Our starting design was a 92-residue minibinder, set against a GCN5 family acetyltransferase from Actinomycetes.

The binder: MRTVTVTKDEVKRFYREVLGEDLSDEELERRFRESAAYEFYKEHEGEELKITPEDERKLAVLKRMYERDDDPIFQDDGFLVALLRDILRRSR

The target: MRIAGAAVTLREFDRDDTGRAHDIVGDPRVTDQLSFDAKSLEEAEFMVAGIVERAHREPRTEFYLAVDHGGALVGFVRLGLAGVHAAKLGYAIRADRWGRGHATDAVRTVLGLGFGVLNLRRISAAIGPDNLASVAVVERLGFTREGRIRDHVFTNGAWRDSILYSLLQPEWEAAARGSRPR

Folding the sequences together gives this model.
Amino acid sequence: MRIAGAAVTLREFDRDDTGRAHDIVGDPRVTDQLSFDAKSLEEAEFMVAGIVERAHREPRTEFYLAVDHGGALVGFVRLGLAGVHAAKLGYAIRADRWGRGHATDAVRTVLGLGFGVLNLRRISAAIGPDNLASVAVVERLGFTREGRIRDHVFTNGAWRDSILYSLLQPEWEAAARGSRPR
Amino acid sequence: MRTVTVTKDEVKRFYREVLGEDLSDEELERRFRESAAYEFYKEHEGEELKITPEDERKLAVLKRMYERDDDPIFQDDGFLVALLRDILRRSR
Repeated sequence: MRIAGAAVTLREFDRDDTGRAHDIVGDPRVTDQLSFDAKSLEEAEFMVAGIVERAHREPRTEFYLAVDHGGALVGFVRLGLAGVHAAKLGYAIRADRWGRGHATDAVRTVLGLGFGVLNLRRISAAIGPDNLASVAVVERLGFTREGRIRDHVFTNGAWRDSILYSLLQPEWEAAARGSRPR
Repeated sequence: MRTVTVTKDEVKRFYREVLGEDLSDEELERRFRESAAYEFYKEHEGEELKITPEDERKLAVLKRMYERDDDPIFQDDGFLVALLRDILRRSR
């Protein structure tokens, strides 16, 4: 699939993306804010291969999409389905592309897939407490903080908490109509 | 290099090695029956996998990825199935 945002395009990963994916998931500046350790090139190859394999499953339960800007792979955004009506959101942008609104545009675009196409009721994100940039993205998009999950993730040799955020379909629909009178 | 025939037992052995080493036989069977590796076995039963020493090394890398990371993306047998499909294509 290919979905146009305001500045970015979401597209399917393919096996040829491995090197450029590694520029993202192999960079500790990026992965220190995620739920997994930095990946070697070979580990990134397995990761991309798994993403491609899961994208072909019926029924499809994971939408792990490449974020493309001007033909460059600048990040990824993921909806992992949790049952029929819910999904978990994940996203990352390449460190040298931070501060350009790409994360916000990618997340906004994938919310359209989740709520508008997949008809999900709820999308959640678990974000590290010190990942202020990611918190700002979801708060800007209208997510509600639900609480703190203690010892949620083991990365870089330590346990850390996550802050749980969520957005509900009616809230998204209201925001999508934001320029229209109620 | 070793040649392995695609059978339920052989594919389950790969699955256990990378994803289920600590599971009881009962839990392994239950999880394997619901896995993409099980679908791979059914699709390709009787075909041959020509497994090189490089493929064995890749299986070890995959096992370590699974053991190290709790993220749901790394708790799925998609990595294993992708590797088995690559081996199968090279073996034909």

All structures and effects on binding here were computed, and none was tested by experiment.

Let's look at how it sat. The binder's fourth helix gathered Lys58, Val61, Leu62 and Met65 around the target's Phe46, with salt bridges alongside. The following loop laid Ile73 against target Tyr64, and Phe74 against target Phe36, Lys39 and Met47, while its aspartates paired with basic side chains. The fifth helix continued along the target, placing Phe79 by Phe46 and ending its contacts with a bridge from Asp86 to target Arg15.

Each design edited the best sequence so far, which I'll call the parent sequence.

## Design 1: R68Y, D71Y, D77L

The R68Y, D71Y and D77L edits were predicted to hurt badly. Binder Arg68 had bridged to target Glu43, while in the loop Asp71 had hydrogen-bonded to target Ser35 and Asp77 had paired with target Arg57. No reliable binding arrangement emerged afterward. Trading those polar partners for bulky, uncharged groups probably cost too much, and the starting sequence stayed.

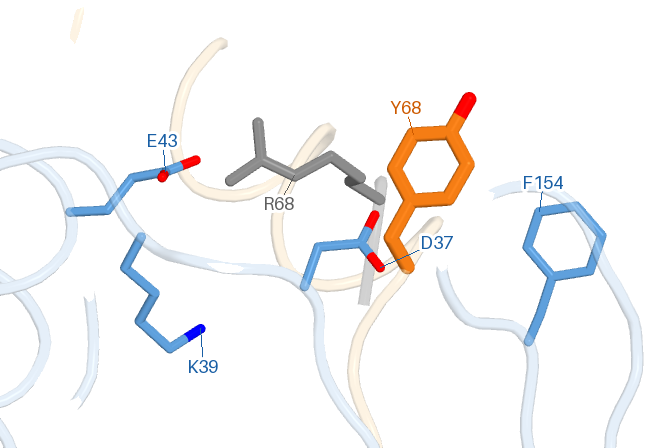
R68Y, with the old side chain in gray, the new one in orange, and target Asp37, Lys39, Glu43 and Phe154 in blue. In every panel, a dashed line is a polar contact in that particular model; the text goes by what most predictions agree on, which may be fewer bonds.

## Design 2: D70V, F74Y, D86Y

In the D70V, F74Y and D86Y variant, modeled binding was far weaker than in the parent sequence. Binder Asp70 had only grazed the target, but Phe74 had nestled against it and Asp86 had paired with target Arg15. The pose became uncertain. Burying a hydroxyl or losing the salt bridge could each have contributed.

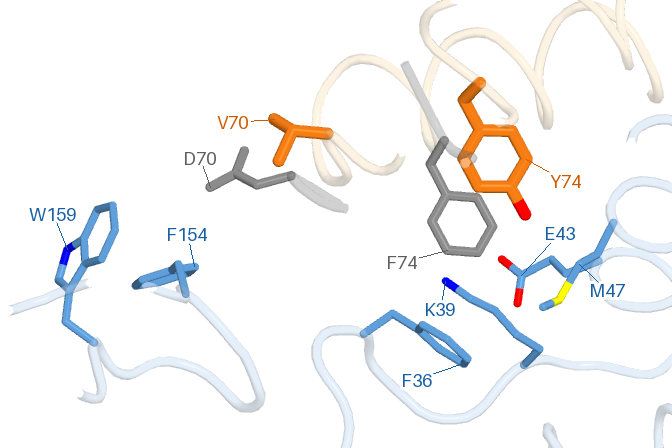
F74Y and D70V, overlaid on the earlier pose, near target Phe36, Met47, Phe154 and Trp159.

## Design 3: H44N, A60E, D70S

Once H44N, A60E and D70S were in the sequence, predicted affinity was higher. Binder positions 44 and 60 had no lasting target contact before or after, but Ser70 now hydrogen-bonded to the backbone of target Phe154. Nearby, binder Arg68 gained a bridge to target Asp37, and binder Asp69 engaged target Phe36 and the Asp37 backbone.

A small, neutral hydroxyl may have let the loop settle, although serine was never tested alone. All three edits were carried forward.

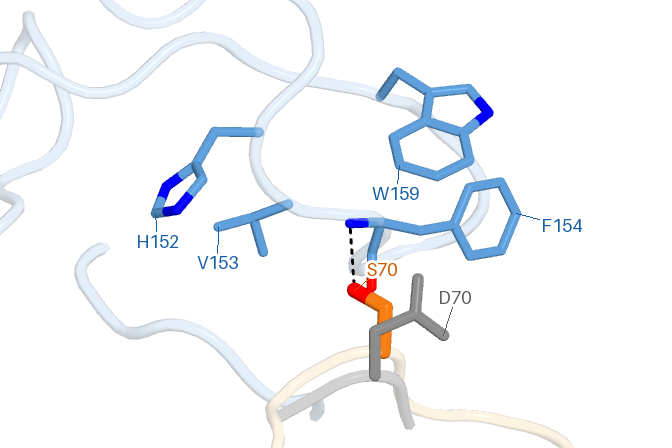
D70S beside target His152, Val153, Phe154 and Trp159.

## Design 4: R57F, F74R, A82T

Together, R57F, F74R and A82T seemed very damaging in the prediction. Binder Arg57 had bridged to target Glu42, and binder Ala82 had rested on target Ala49. The binder could no longer be placed reliably. One suspect was the new charge at binder position 74, where a ring had met the nonpolar target residues Phe36 and Met47.

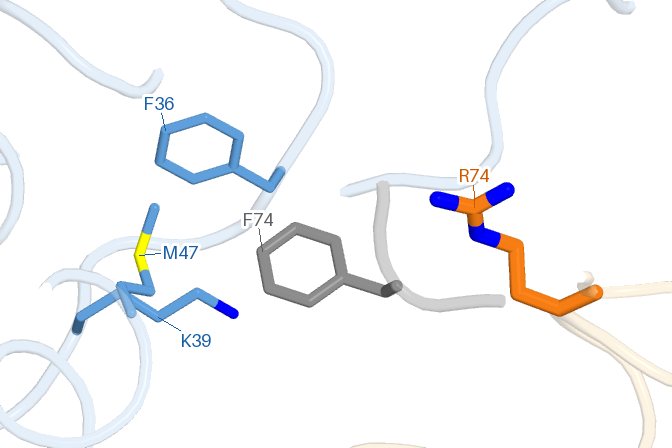
F74R, superimposed on the earlier pose, with target Phe36, Lys39 and Met47.

## Design 5: S70G, D71G, I73F

With S70G, D71G and I73F, computed binding was weaker than in the parent sequence. The larger Phe73 reached target Phe36 as well as Tyr64. But the glycines gave up the hydrogen bonds to target Phe154 and Ser35, and binder Arg68 lost its bridge to target Asp37. The extra packing apparently could not pay for a less anchored, perhaps floppier loop.

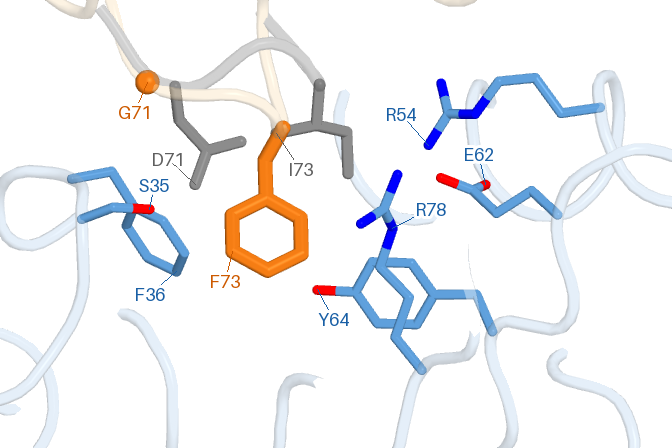
I73F and D71G among target Ser35, Phe36, Tyr64 and Arg78.

## Design 6: R57Y, D76K, A82R

After R57Y, D76K and A82R, expected affinity was much lower. Binder Asp76 had paired with target Arg54 and Arg57, so lysine there would face its own charge. Tyrosine could not keep the bridge to target Glu42, and arginine might crowd target Ala49. Without a dependable pose, these remained possibilities.

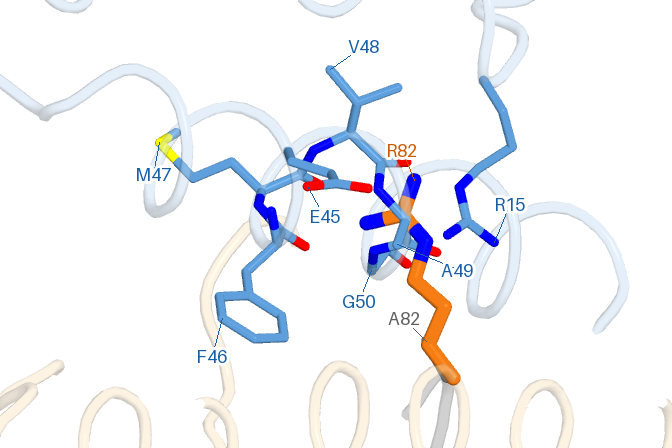
A82R, laid onto the earlier pose, near target Arg15, Phe46, Ala49 and Gly50.

## Design 7: V81R

The V81R edit was predicted to hurt. Val81, on the binder's fifth helix, had leaned against target Glu53. Arginine made a salt bridge there, but also approached the positive target Arg57, which lost its pairing with binder Asp77. Binder Ala82 came off target Ala49 too. So a new bridge can apparently cost more than it brings.

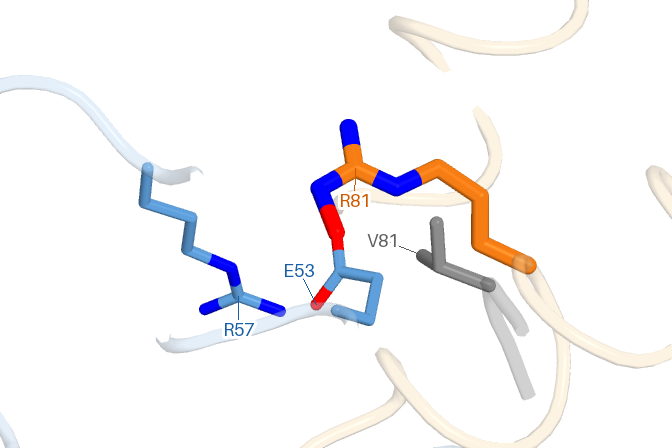
V81R with target Glu53 and Arg57.

## Design 8: M65W

In the M65W variant, the modeled hold on the target was far weaker than the parent sequence's. Met65, on the binder's fourth helix, had fitted against target Glu43 and Phe46. No convincing pose remained, which suggested that a rigid double ring could not fit where flexible methionine had.

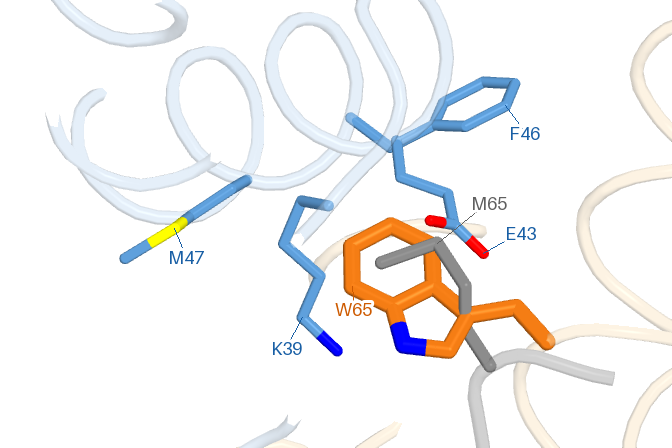
M65W beside target Lys39, Glu43, Phe46 and Met47.

## Design 9: E54N, D71S, D76E

Once E54N, D71S and D76E were in, predicted affinity was lower. Binder Asn54 removed a negative charge near target Glu42, but Ser71 lost the hydrogen bond to target Ser35. The longer Glu76 kept the bridge to target Arg57 but not to Arg54, and binder Phe74 left target Met47. These losses probably outweighed any relief from repulsion.

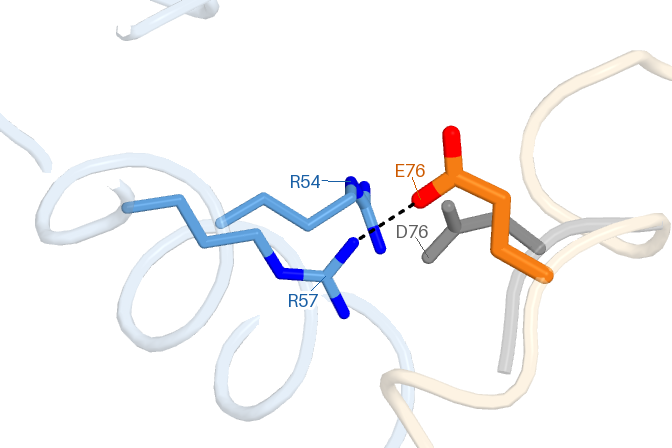
D76E with target Arg54 and Arg57.

## Design 10: V81E

The V81E edit seemed to hurt severely in the model. Where binder Val81 had touched target Glu53, one acid would now face another. Repulsion was a likely cause, though the pose was too uncertain to show it. Notice that both charges had now fared worse here than valine.

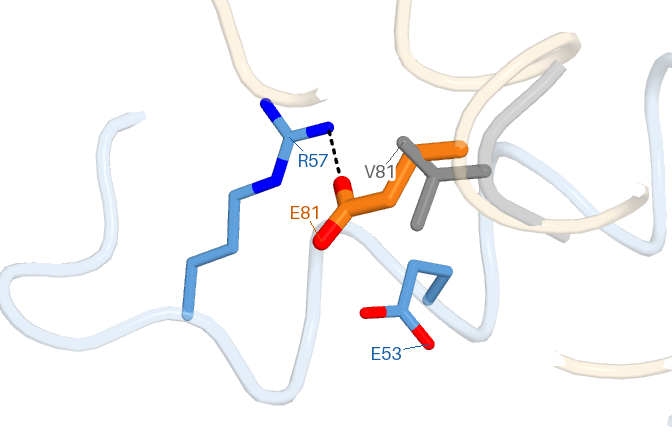
V81E near target Glu53 and Arg57.

## Design 11: V61K, I73Y, F74V

With V61K, I73Y and F74V, predicted binding was far weaker than in the parent sequence. Each edit altered a packing residue: Val61 had met target Phe46, Ile73 target Tyr64, and Phe74 the patch around target Phe36. No trustworthy pose emerged, perhaps because added polarity and a missing ring spoiled the nonpolar fit.

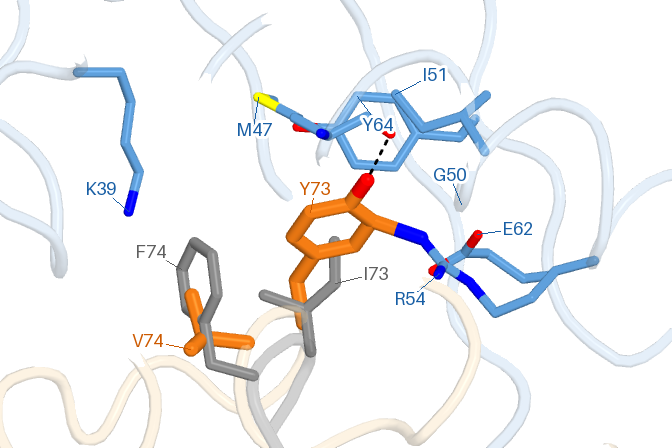
I73Y and F74V near target Lys39, Met47, Arg54 and Tyr64.

## Design 12: R57M, F74V, D86E

After R57M, F74V and D86E, computed affinity fell sharply. Methionine removed the charge facing target Glu42, valine shrank the loop's aromatic anchor, and glutamate lengthened the partner of target Arg15. The binder's placement was again unresolved. Every design replacing binder Phe74 had fared badly, though always with other edits present.

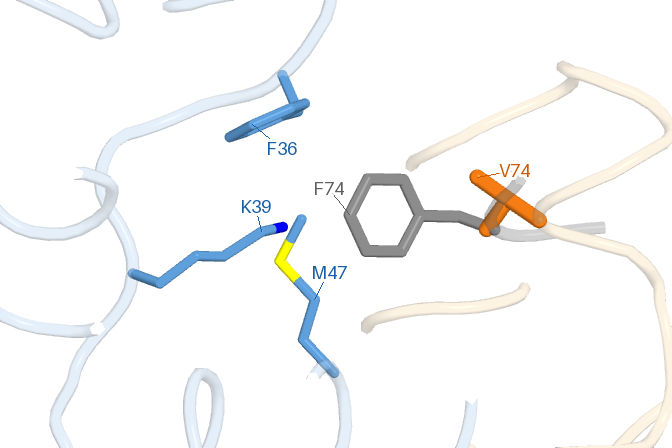
F74V with target Phe36, Lys39 and Met47.

## Design 13: F79G

The F79G edit was predicted to help. Binder Phe79 had lain against target Phe46, Met47 and Gly50, whereas glycine only brushed Phe46 and Gly50. Elsewhere, binder Arg89 was no longer near the like-charged target Arg15, but binder Asp76 drew near target Glu53.

The contacts did not explain the gain; perhaps the ring had hindered the helix from seating comfortably. This design became the parent sequence.

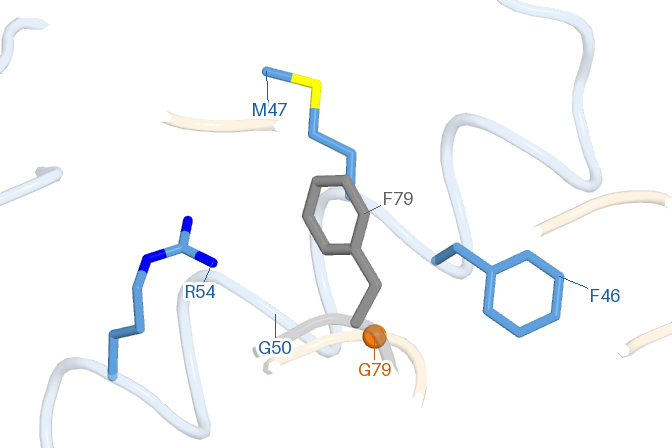
F79G beside target Phe46, Met47, Gly50 and Arg54.

## Design 14: D22N, E48K, Y66K

In the D22N, E48K and Y66K variant, modeled binding was stronger than in the parent sequence. None of these positions consistently touched the target, before or after. Yet binder Ser70 gained packing and a backbone-to-backbone hydrogen bond with target Phe154, and binder Asp69 settled against target Asp37. The effect was presumably indirect, through loop shape or overall charge. All three edits were kept.

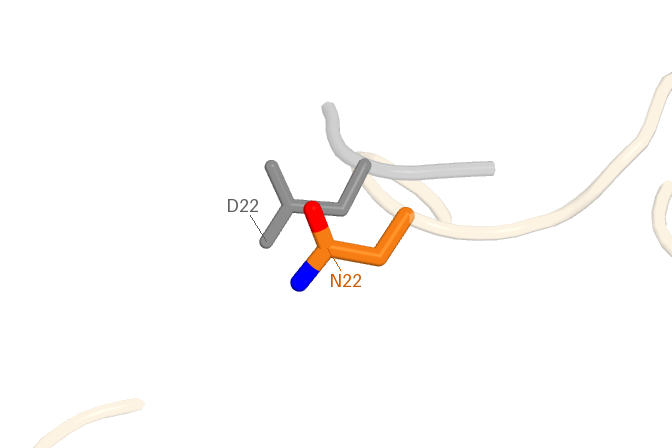
D22N, with no target residue close enough to draw.

## Design 15: E39R

Once E39R was in the sequence, expected affinity was about unchanged. Glu39, on the binder's third helix, had made no lasting target contact. Arginine came near target Arg57, but that peripheral meeting of like charges seemed to matter little. The edit was not kept.

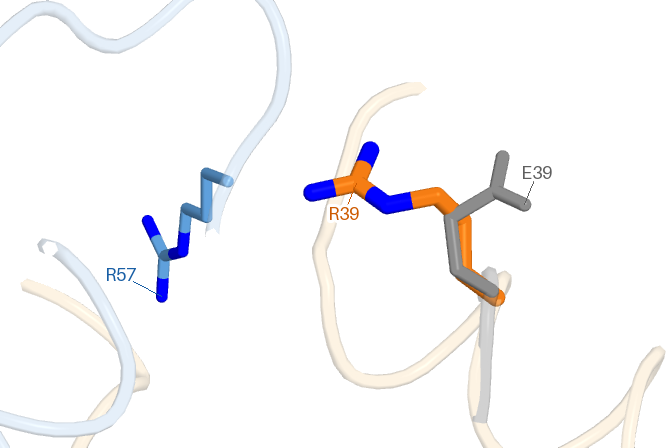
E39R near target Arg57.

## Design 16: A36L, M65G, R85H

The A36L, M65G and R85H edits were predicted to hurt greatly. Binder Leu36 gained packing against target Arg54 and Arg57. However, Gly65 abandoned target Glu43 and Phe46, and His85 lost arginine's bridge to target Glu53. The binder's loop also shed hydrogen bonds to target Asp37 and Phe154. Those losses, perhaps with glycine loosening the helix, likely dominated.

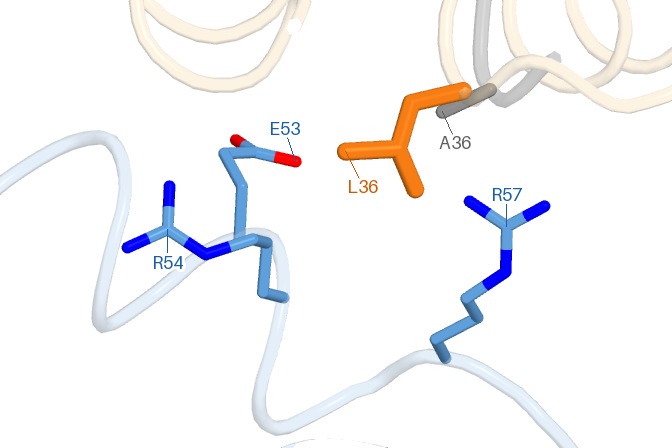
A36L with target Glu53, Arg54 and Arg57.

## What this target wants

The best overall was design 14, predicted to bind far better than the start, with a confidently modeled interface. It carried D22N, H44N, E48K, A60E, Y66K, D70S and F79G.

Its sequence: MRTVTVTKDEVKRFYREVLGENLSDEELERRFRESAAYEFYKENEGEKLKITPEDERKLEVLKRMKERDSDPIFQDDGGLVALLRDILRRSR

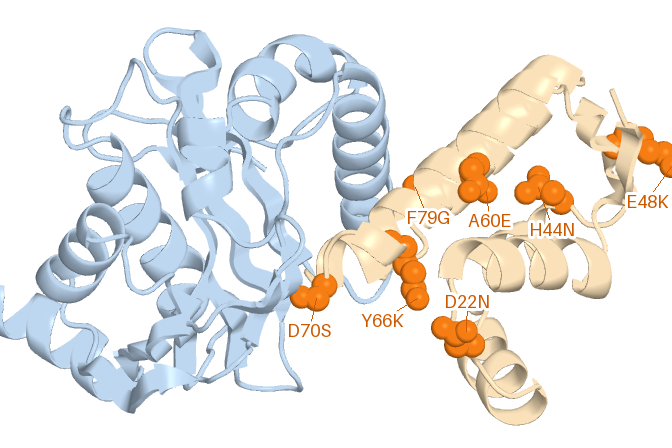
The final complex, with the target in pale blue, the binder in pale orange, and side chains differing from the start as orange spheres.

So what did the predictions favor? First, nonpolar packing: binder Val61, Leu62 and Met65, with the stem of Lys58, around target Phe46, then Ile73 against target Tyr64 and Phe74 against target Phe36 and Met47.

Second, a polar loop, with binder Asp69 reaching target Asp37 and Lys39, a small, neutral Ser70 at target Phe154, and Asp71 at target Ser35.

Third, matched charges: binder Arg57, Arg68 and Arg85 facing target acids, and binder Asp76, Asp77 and Asp86 facing target arginines.

Much of that rested on grouped edits. The clearest lessons came from single ones, where the predictions favored glycine over phenylalanine at binder position 79, and argued against tryptophan at 65 and either charge in place of Val81.